# Reshaping a minibinder for YfcF

Our target was the bacterial glutathione S-transferase YfcF: MVTTLVIGNRNYSSWSLRAWWAARRSGLSFAEVRLPLDTDEFAQQIAAYSPSGRVPVLHHQGRVVWDTLSICEYLAELSPAARLWPAATADRSRARSLCAEMHSGLAALRDQLPMNCRARKRRVQIDDACAADIARIKEIWADCLGRKNAEGPWLFGHWTITDAFFAPVAMRFRTYGVDLSGPAAGWAAAVLSDPEIADWVRLAAAETETVAADEVGQ

We began with this minibinder: MTEEERKKERKEFKEFAERYKIDIDIYIEFVLNGLGSGEPTKETYEELKKEYPKEYEKVKKEFPELFEGV

Structure prediction before any mutation:
């Protein structure tokens, strides 16, 4: 059986990006099945792959693993050498809490500034709830990056699932012109210049499908 | 943000880009999107074009929306 990650459009599906990057960093070999969101193709095919009717979903050795955080935990168990979570218990628990917070919250940001990898300079008037979500994210990044770590520019020093979870926010901030400075700008630059992320964006830019609800801003 | 503050942040961001070997065309894209240096000004565009003319034109061709009003 071929290991397969089922994803939505690269341009819009932030949850797919998160799982995809973790799968890449795990070293797992996998094929991709792309089902464009809000299409007849998606509606007709998704049930064959996904018990929840959503992407991403991983098919591996007869197992079906759905939802991004579950996929990431599965990958971490498969590939301990990839160090997908921090080794120290305190950091690892904090990393998991941050991923859970991103997974379950920050809804105003996700709704008002949807991921649109190929778009630039989209201006959106945000409300107080979205501004609060942005402020919370900047607080998270400042806390992580303010801790000394010689291993690299990632939120816990070396690359972890936490970087995959917040990577779509770097995309959103670039598209909508949200200012960053200091270490947070450095982290966002590391994300957006990563060769795998750059390749994702290049492929997203080649996609022809649009999700009208996600084409916000002037 | 004052122009001096923008120049300071841009210098620091440029040093980061060099340390992590970010391609110059990607660096230009980041600066023009306001990452690491705040909203670009007319001087920002002039300085990037003067310093990195080939990469500037590459970014302009690929992302013309970053150059509206320039």
């Amino acid at each position: 059986m071929v290991t397969t990650l089922v994803i939505g459009n690269r341009n819009y599906s932030s949850w797919s990006l998160r799982a995809w990057w973790a799968a890449r960093r795990s070293g797992l070999s996998f094929a991709e099945v792309r089902l464009p969101l809000d299409t007849d193709e998606f509606a007709q095919q998704i049930a064959a792959y996904s018990p929840s009717g959503r992407v991403p979903v991983l098919h591996h050795q007869g197992r079906v693993v759905w939802d991004t955080l579950s996929i990431c935990e599965y990958l971490a168990e498969l590939s301990p050498a990839a160090r997908l979570w921090p080794a120290a218990t305190a950091d690892r628990s904090r990393a998991r809490s941050l991923c859970a917070e991103m997974h379950s919250g920050l809804a105003a940001l996700r709704d008002q500034l949807p991921m649109n990898c190929r778009a630039r300079k989209r201006r959106v008037q945000i409300d107080d709830a979205c501004a609060a979500d942005i402020a919370r994210i900047k607080e998270i990044w400042a806390d992580c990056l303010g801790r000394k770590n010689a291993e690299g520019p990632w939120l816990f020093g070396h690359w972890t699932i936490t970087d995959a979870f917040f990577a779509p926010v770097a995309m959103r901030f670039r598209t909508y012109g949200v200012d960053l400075s200091g270490p947070a700008a450095g982290w966002a630059a590391a994300v957006l210049s990563d060769p795998e992320i750059a390749d994702w964006v290049r492929l997203a830019a080649a996609e022809t499908e649009t999700v009208a609800a996600d084409e916000v801003g002037q | 943000m004052t122009e001096e503050e923008r120049k300071k942040e841009r210098k620091e961001f440029k040093e980061f880009a060099e340390r992590y070997k970010i391609d110059i065309d990607i660096y230009i894209e980041f600066v023009l999107n306001g990452l690491g240096s705040g909203e670009p000004t007319k001087e920002t565009y002039e300085e990037l074009k003067k310093e990195y003319p080939k990469e500037y034109e590459k970014v302009k061709k690929e992302f013309p929306e970053l150059f509206e009003g320039v």

None of these binders was made or tested, so every structure and outcome is computed rather than measured.

## Around the central loop

The first design carried the binder edits F16H/Y20T/G36Y. On helix 1, F16 had rested against the target's G186 and Y20 against its P153, while G36, in the central loop, had shared a backbone hydrogen bond with target L180. If these edits went ahead, the prediction said, the running best, here our starting sequence, would remain the better binder. No reliable pose emerged, and we could not apportion the loss among the edits.

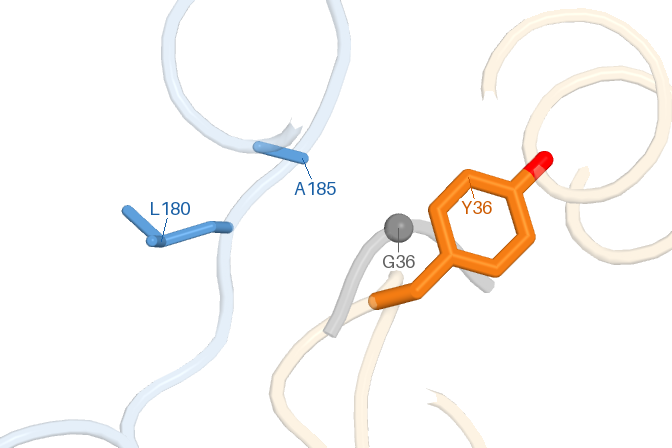
Here is G36Y near target L180 and A185, with the old residue in gray, the new one in orange and the target's residues in blue. Each close-up shows one of several predicted models, with close polar atoms joined by dashes; the text goes by what most predictions agree on, which may be fewer bonds.

Next came I22T/I26L. The binder's loop residue I22 had lain against target A189 and S193, and I26, on helix 2, had also met S193. Against the running best, predicted binding was weaker. The binder could not be placed with confidence. Perhaps the smaller, more polar threonine covered the target helix poorly, though the leucine may have contributed.

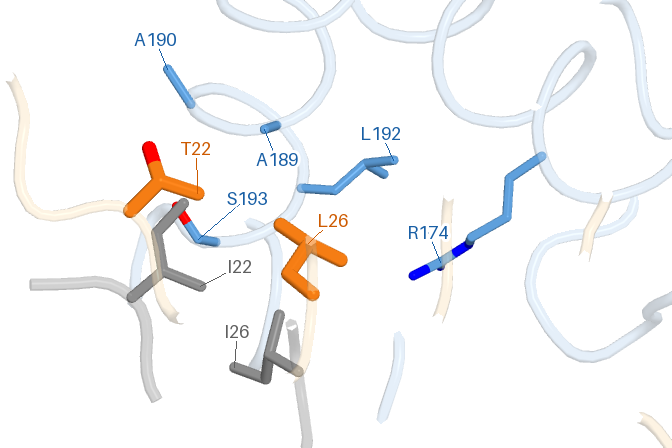
I22T and I26L are shown with target A189, A190, L192 and S193.

G38E/E65W/L66T changed only loop residues. G38 had grazed target D179, E65 had leaned on target R120, and L66 on both R120 and K121. The affinity prediction pointed down. With no trustworthy pose, there were no new contacts to explain why.

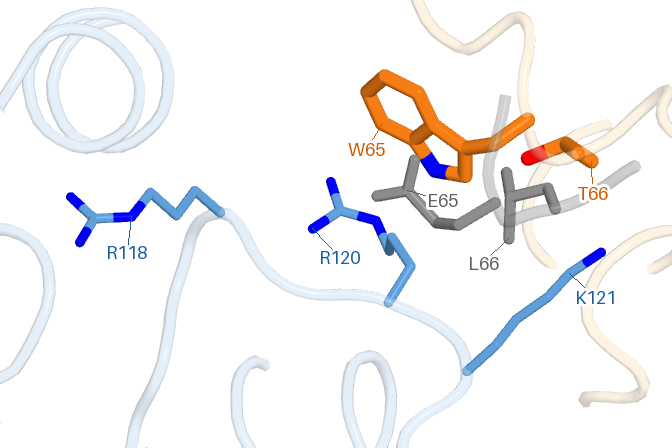
E65W and L66T appear beside target R118, R120 and K121.

Then we had R19K/G38K. R19, on helix 1, had made no lasting contact with the target, and G38 had only that glancing touch with target D179. Carrying these edits, the binder was greatly improved in predicted binding, and it became the running best.

Curiously, neither lysine settled on the target. Elsewhere, binder E9 gained a hydrogen bond to the backbone of target G182, the backbone of binder D23 bonded to target S193, and binder I26 reached target A189, while binder L35 left target R174. Any benefit from the lysines therefore seemed indirect.

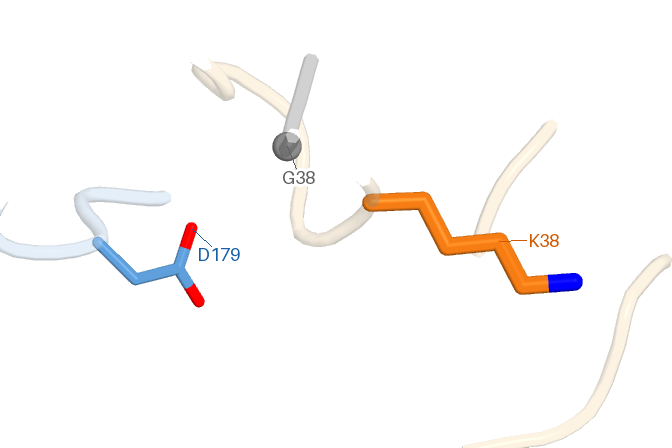
This is G38K with target D179.

K38G took the binder's loop lysine, which had no regular partner on the target, back to glycine. Placed in the running best, it shifted modelled binding very unfavorably. The glycine found no partner either, the new hydrogen bonds from binder E9 and D23 disappeared, and L35 returned to target R174. So K38 mattered in this background, possibly by influencing the shape of the loop.

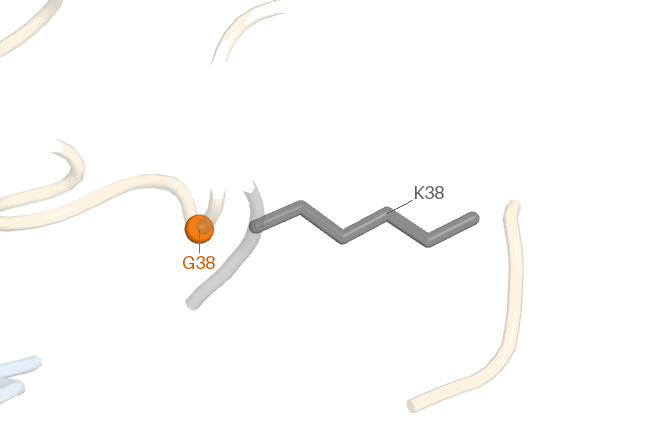
K38G is shown with no target residue near enough to draw.

## Along the target helix

In D23S/L66W, both edits fell in binder loops. D23 had bonded through its backbone to target S193, and L66 had sat against target K121. Were we to adopt them, the running best was expected to remain the better binder by far. The tryptophan touched both target R120 and K121, but S23 only brushed S193. Binder I22 also lost S193, and E9 lost its hydrogen bond. The grip on the target helix apparently loosened, though we could not say which edit loosened it.

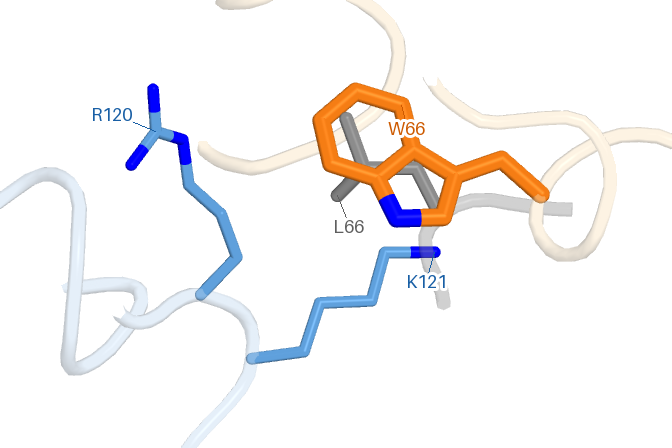
Here we see L66W with target R120 and K121.

I22A shortened a binder side chain that had spanned target A189, A190 and S193. Compared with the running best, computed binding was much weaker, and the pose became uncertain. Alanine's methyl group was probably too small to replace the hydrophobic cover that isoleucine had provided.

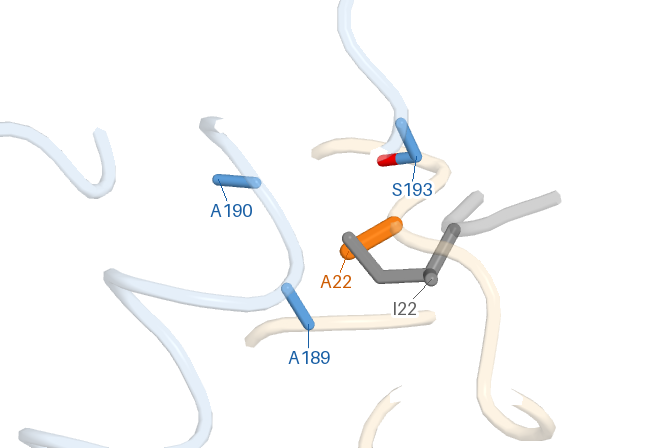
I22A is drawn with target A189, A190 and S193.

F30D put an acid on helix 2, where phenylalanine had nestled against target A188, A189 and L192. The affinity prediction dropped sharply. The binder shifted, with D30 forming a salt bridge to target R120 and touching R174. Binder F16 picked up target P183 and E39 paired with target K121, but I22 lost target S193, I26 lost target A189, and E9 lost its hydrogen bond. New salt bridges, it seemed, could not pay for abandoning a nonpolar patch.

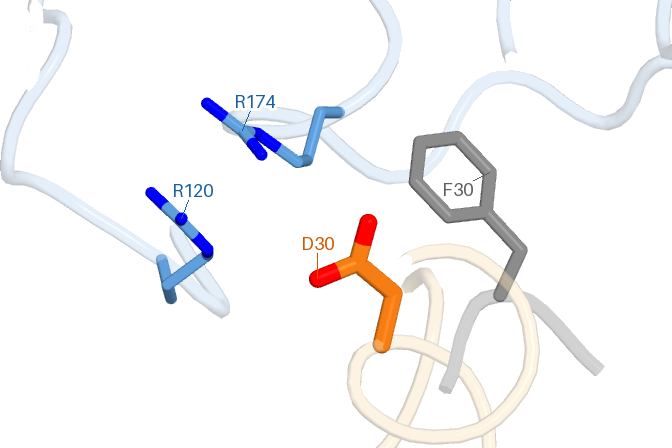
F30D is shown with target R120 and R174, the old binder laid onto the new pose.

F30V/G36Y replaced that same ring, along with the glycine bonded to the backbone of target L180. With this pair, the binder was severely impaired in predicted binding relative to the running best. V30 kept only A189 of the target patch, Y36 met target A185, and the backbone bonding to L180 passed to binder L35 and S37. Binder E9 and D23 lost their hydrogen bonds. An underfilled patch, a rearranged loop or both could have been responsible.

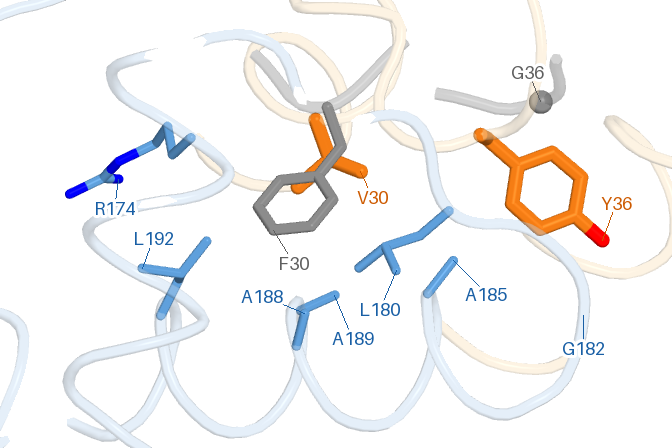
F30V and G36Y appear with target L180, A185, A188, A189 and L192.

## The faces of the binder's helices

That brought us to D25L/N33M/K38G. Neither D25 on helix 2 nor K38 in the loop had held a consistent target contact, and N33, also on helix 2, had only skimmed target K121 and R174. Introduced into the running best, the edits shifted predicted binding favorably, and all were carried forward.

M33 now lay against target K121, plausibly because methionine suits the hydrocarbon stem of lysine. L25 and G38 had no steady partners, and binder E9 lost its hydrogen bond. Remember that K38G alone had been very costly. Its companions apparently offset or removed that cost, but neither was tried separately.

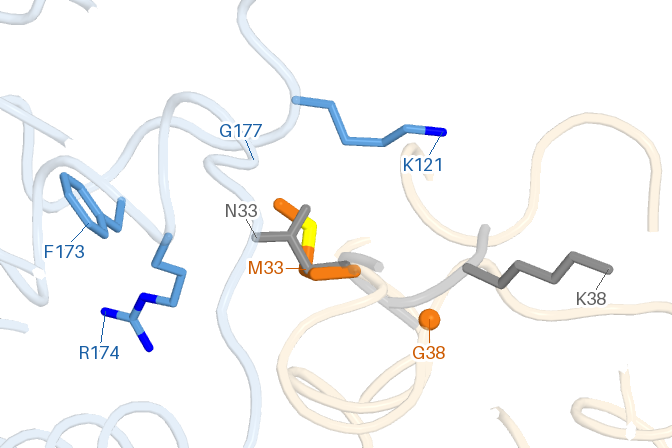
N33M and K38G are shown with target K121, F173, R174 and G177.

The next design was E9Q/F16H/G34N. On helix 1, E9 had by now only grazed target S181, while F16 had rested on target P153 and G186. In the loop, G34 had brushed target D179 and L180. If these edits went in, the running best was predicted to stay far ahead. H16 hydrogen-bonded to the backbone of target G186 but no longer covered P153, N34 bonded to target D179, and Q9 still grazed S181. The added hydrogen bonds may not have repaid the cost of stripping water from polar groups.

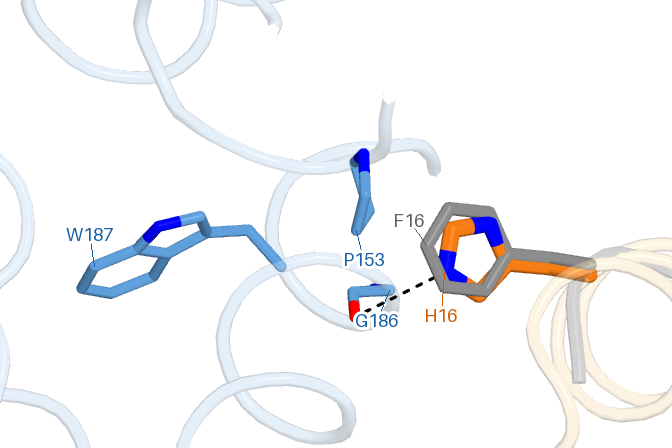
This view shows F16H with target P153, G186 and W187.

F13R/Y20N exchanged aromatic residues on helix 1. F13 had covered target A185, G186 and A189, and Y20 had covered target G152 and P153. Set beside the running best, this design was far weaker in the calculations, with no dependable pose. Those small target residues offer largely nonpolar surfaces, which probably suited rings better than charged or polar replacements.

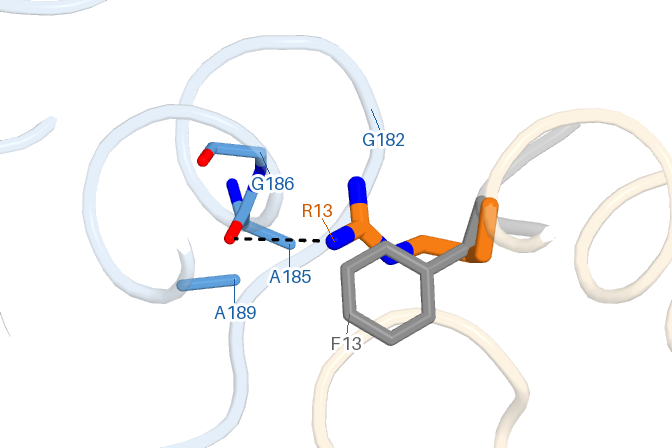
F13R is drawn with target G182, A185, G186 and A189.

F16L changed only the binder ring that had lain on target P153 and G186. The affinity prediction went up, giving us a new running best. Leucine made just light contact with target G182, P183 and G186, so the contacts did not explain the gain. A smaller side chain may have let its neighbors settle more comfortably.

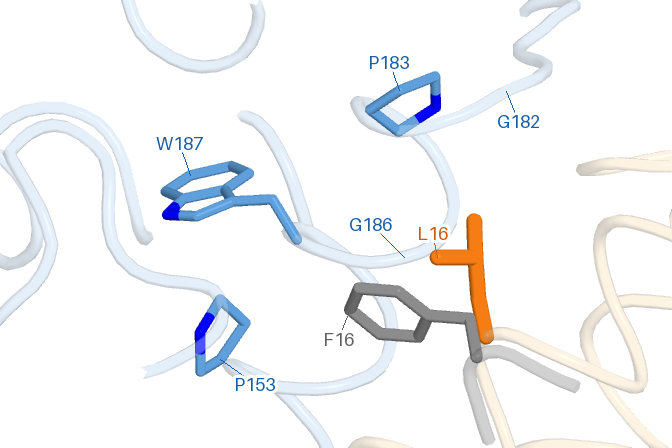
Here is F16L among target P153, G182, P183 and G186.

## The target's arginines and nonpolar surfaces

We then came to E29L/F63Y/E65P. E29, on helix 2, had formed salt bridges with target R120 and R174, and the binder's loop residues F63 and E65 had pressed against R120. Bearing these edits, the binder was expected to bind far less well than the running best, and it had no convincing pose. Losing the acid that paired with the arginines was a likely cause, although the proline or tyrosine could also have disturbed the loop.

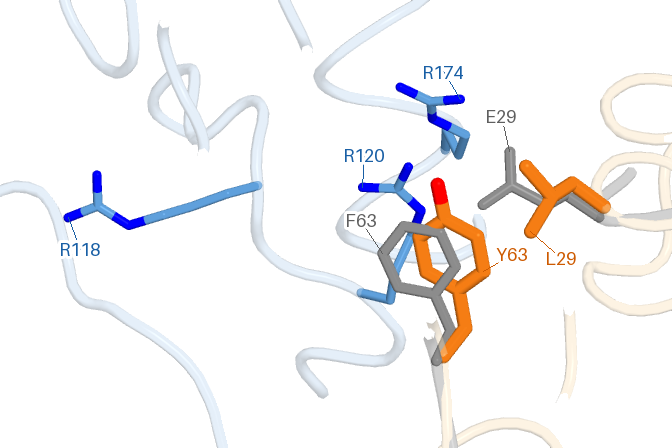
E29L and F63Y appear with target R118, R120 and R174, the variant laid onto the earlier design's pose.

F13I/L16I returned to helix 1, where F13 had sat on target A185 and A189 and L16 had skimmed target G182, P183 and G186. Put into the running best, the pair moved computed binding steeply downward. The pose was again unresolved. Isoleucine lacks the ring's broad face, and it branches close to the backbone, which suits a helix less well than leucine does. Either feature might have mattered.

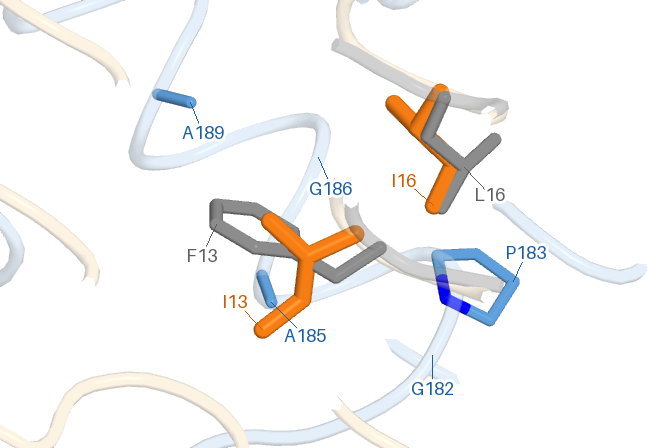
F13I and L16I are shown with target G182, P183, A185, G186 and A189.

In Y20F/L35N, the binder's tyrosine had lain over target G152 and P153, and its loop leucine against target R174. Had we taken these edits, the running best would have been much the better binder, by prediction. F20 kept the tyrosine's contacts, whereas N35 traded R174 for a hydrogen bond to the backbone of target L180. Binder M33 moved from target K121 to R174, and E65 lost target R120. That rearrangement cast suspicion on L35N, without clearing Y20F.

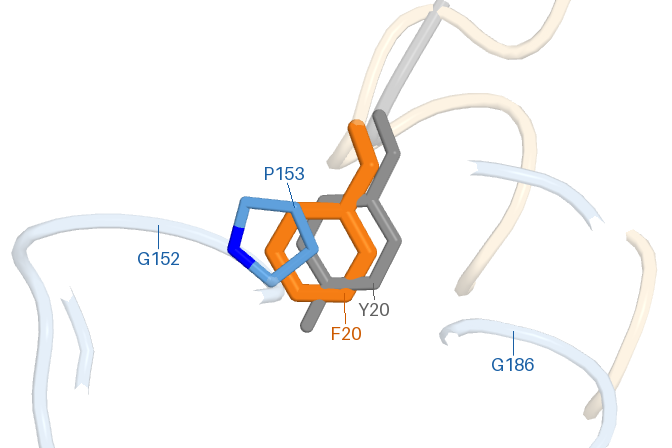
Y20F is drawn with target G152, P153 and G186.

F30W enlarged the helix 2 ring that had fitted against target A188, A189 and L192. Versus the running best, predicted binding was much weaker. Tryptophan kept target A188 and L192 and reached R174 and L180, but gave up A189. Taken with the aspartate and valine designs, this suggested that the patch preferred a nonpolar group of about phenylalanine's size.

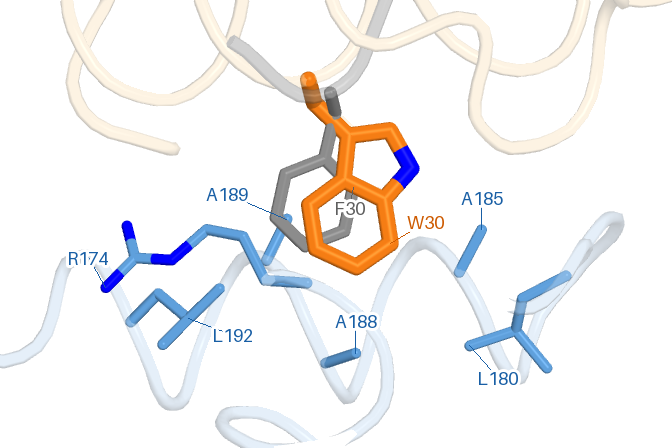
F30W appears with target R174, L180, A188, A189 and L192.

## The interface as a whole

The best design overall carried F16L/R19K/D25L/N33M, with position 38 back at glycine. It was predicted to bind far better than the start, with a confidently modelled interface.

Its sequence was: MTEEERKKERKEFKELAEKYKIDILIYIEFVLMGLGSGEPTKETYEELKKEYPKEYEKVKKEFPELFEGV

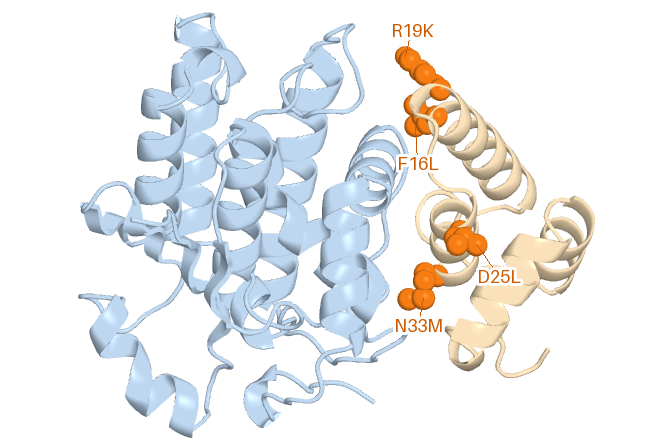
The whole final complex shows the target in pale blue and the binder in pale orange, with side chains that differ from the start as orange spheres.

So what did YfcF want from a binder? The predictions favored hydrophobic cover for the target helix from A185 to S193, supplied by binder F13, I22, I26 and F30, with the backbone of D23 bonding to target S193. Single edits made the clearest case for isoleucine at 22 and phenylalanine at 30. Nearby, leucine was preferred to phenylalanine at 16, and the ring of Y20 covered target G152 and P153.

Around target R120, K121 and R174, the favored arrangement was an acid at binder position 29, surrounded by packing from M33, L35, F63, E65 and L66. Glycine at 36 met target L180 backbone to backbone. These preferences came from combined edits and were less certain.

The predictions argued against shrinking position 22, against charge or extra bulk at 30, and against trading nonpolar packing for new hydrogen bonds or salt bridges. They also cautioned against dismissing a residue with no steady target contact, since position 38 could matter greatly, depending on the sequence around it.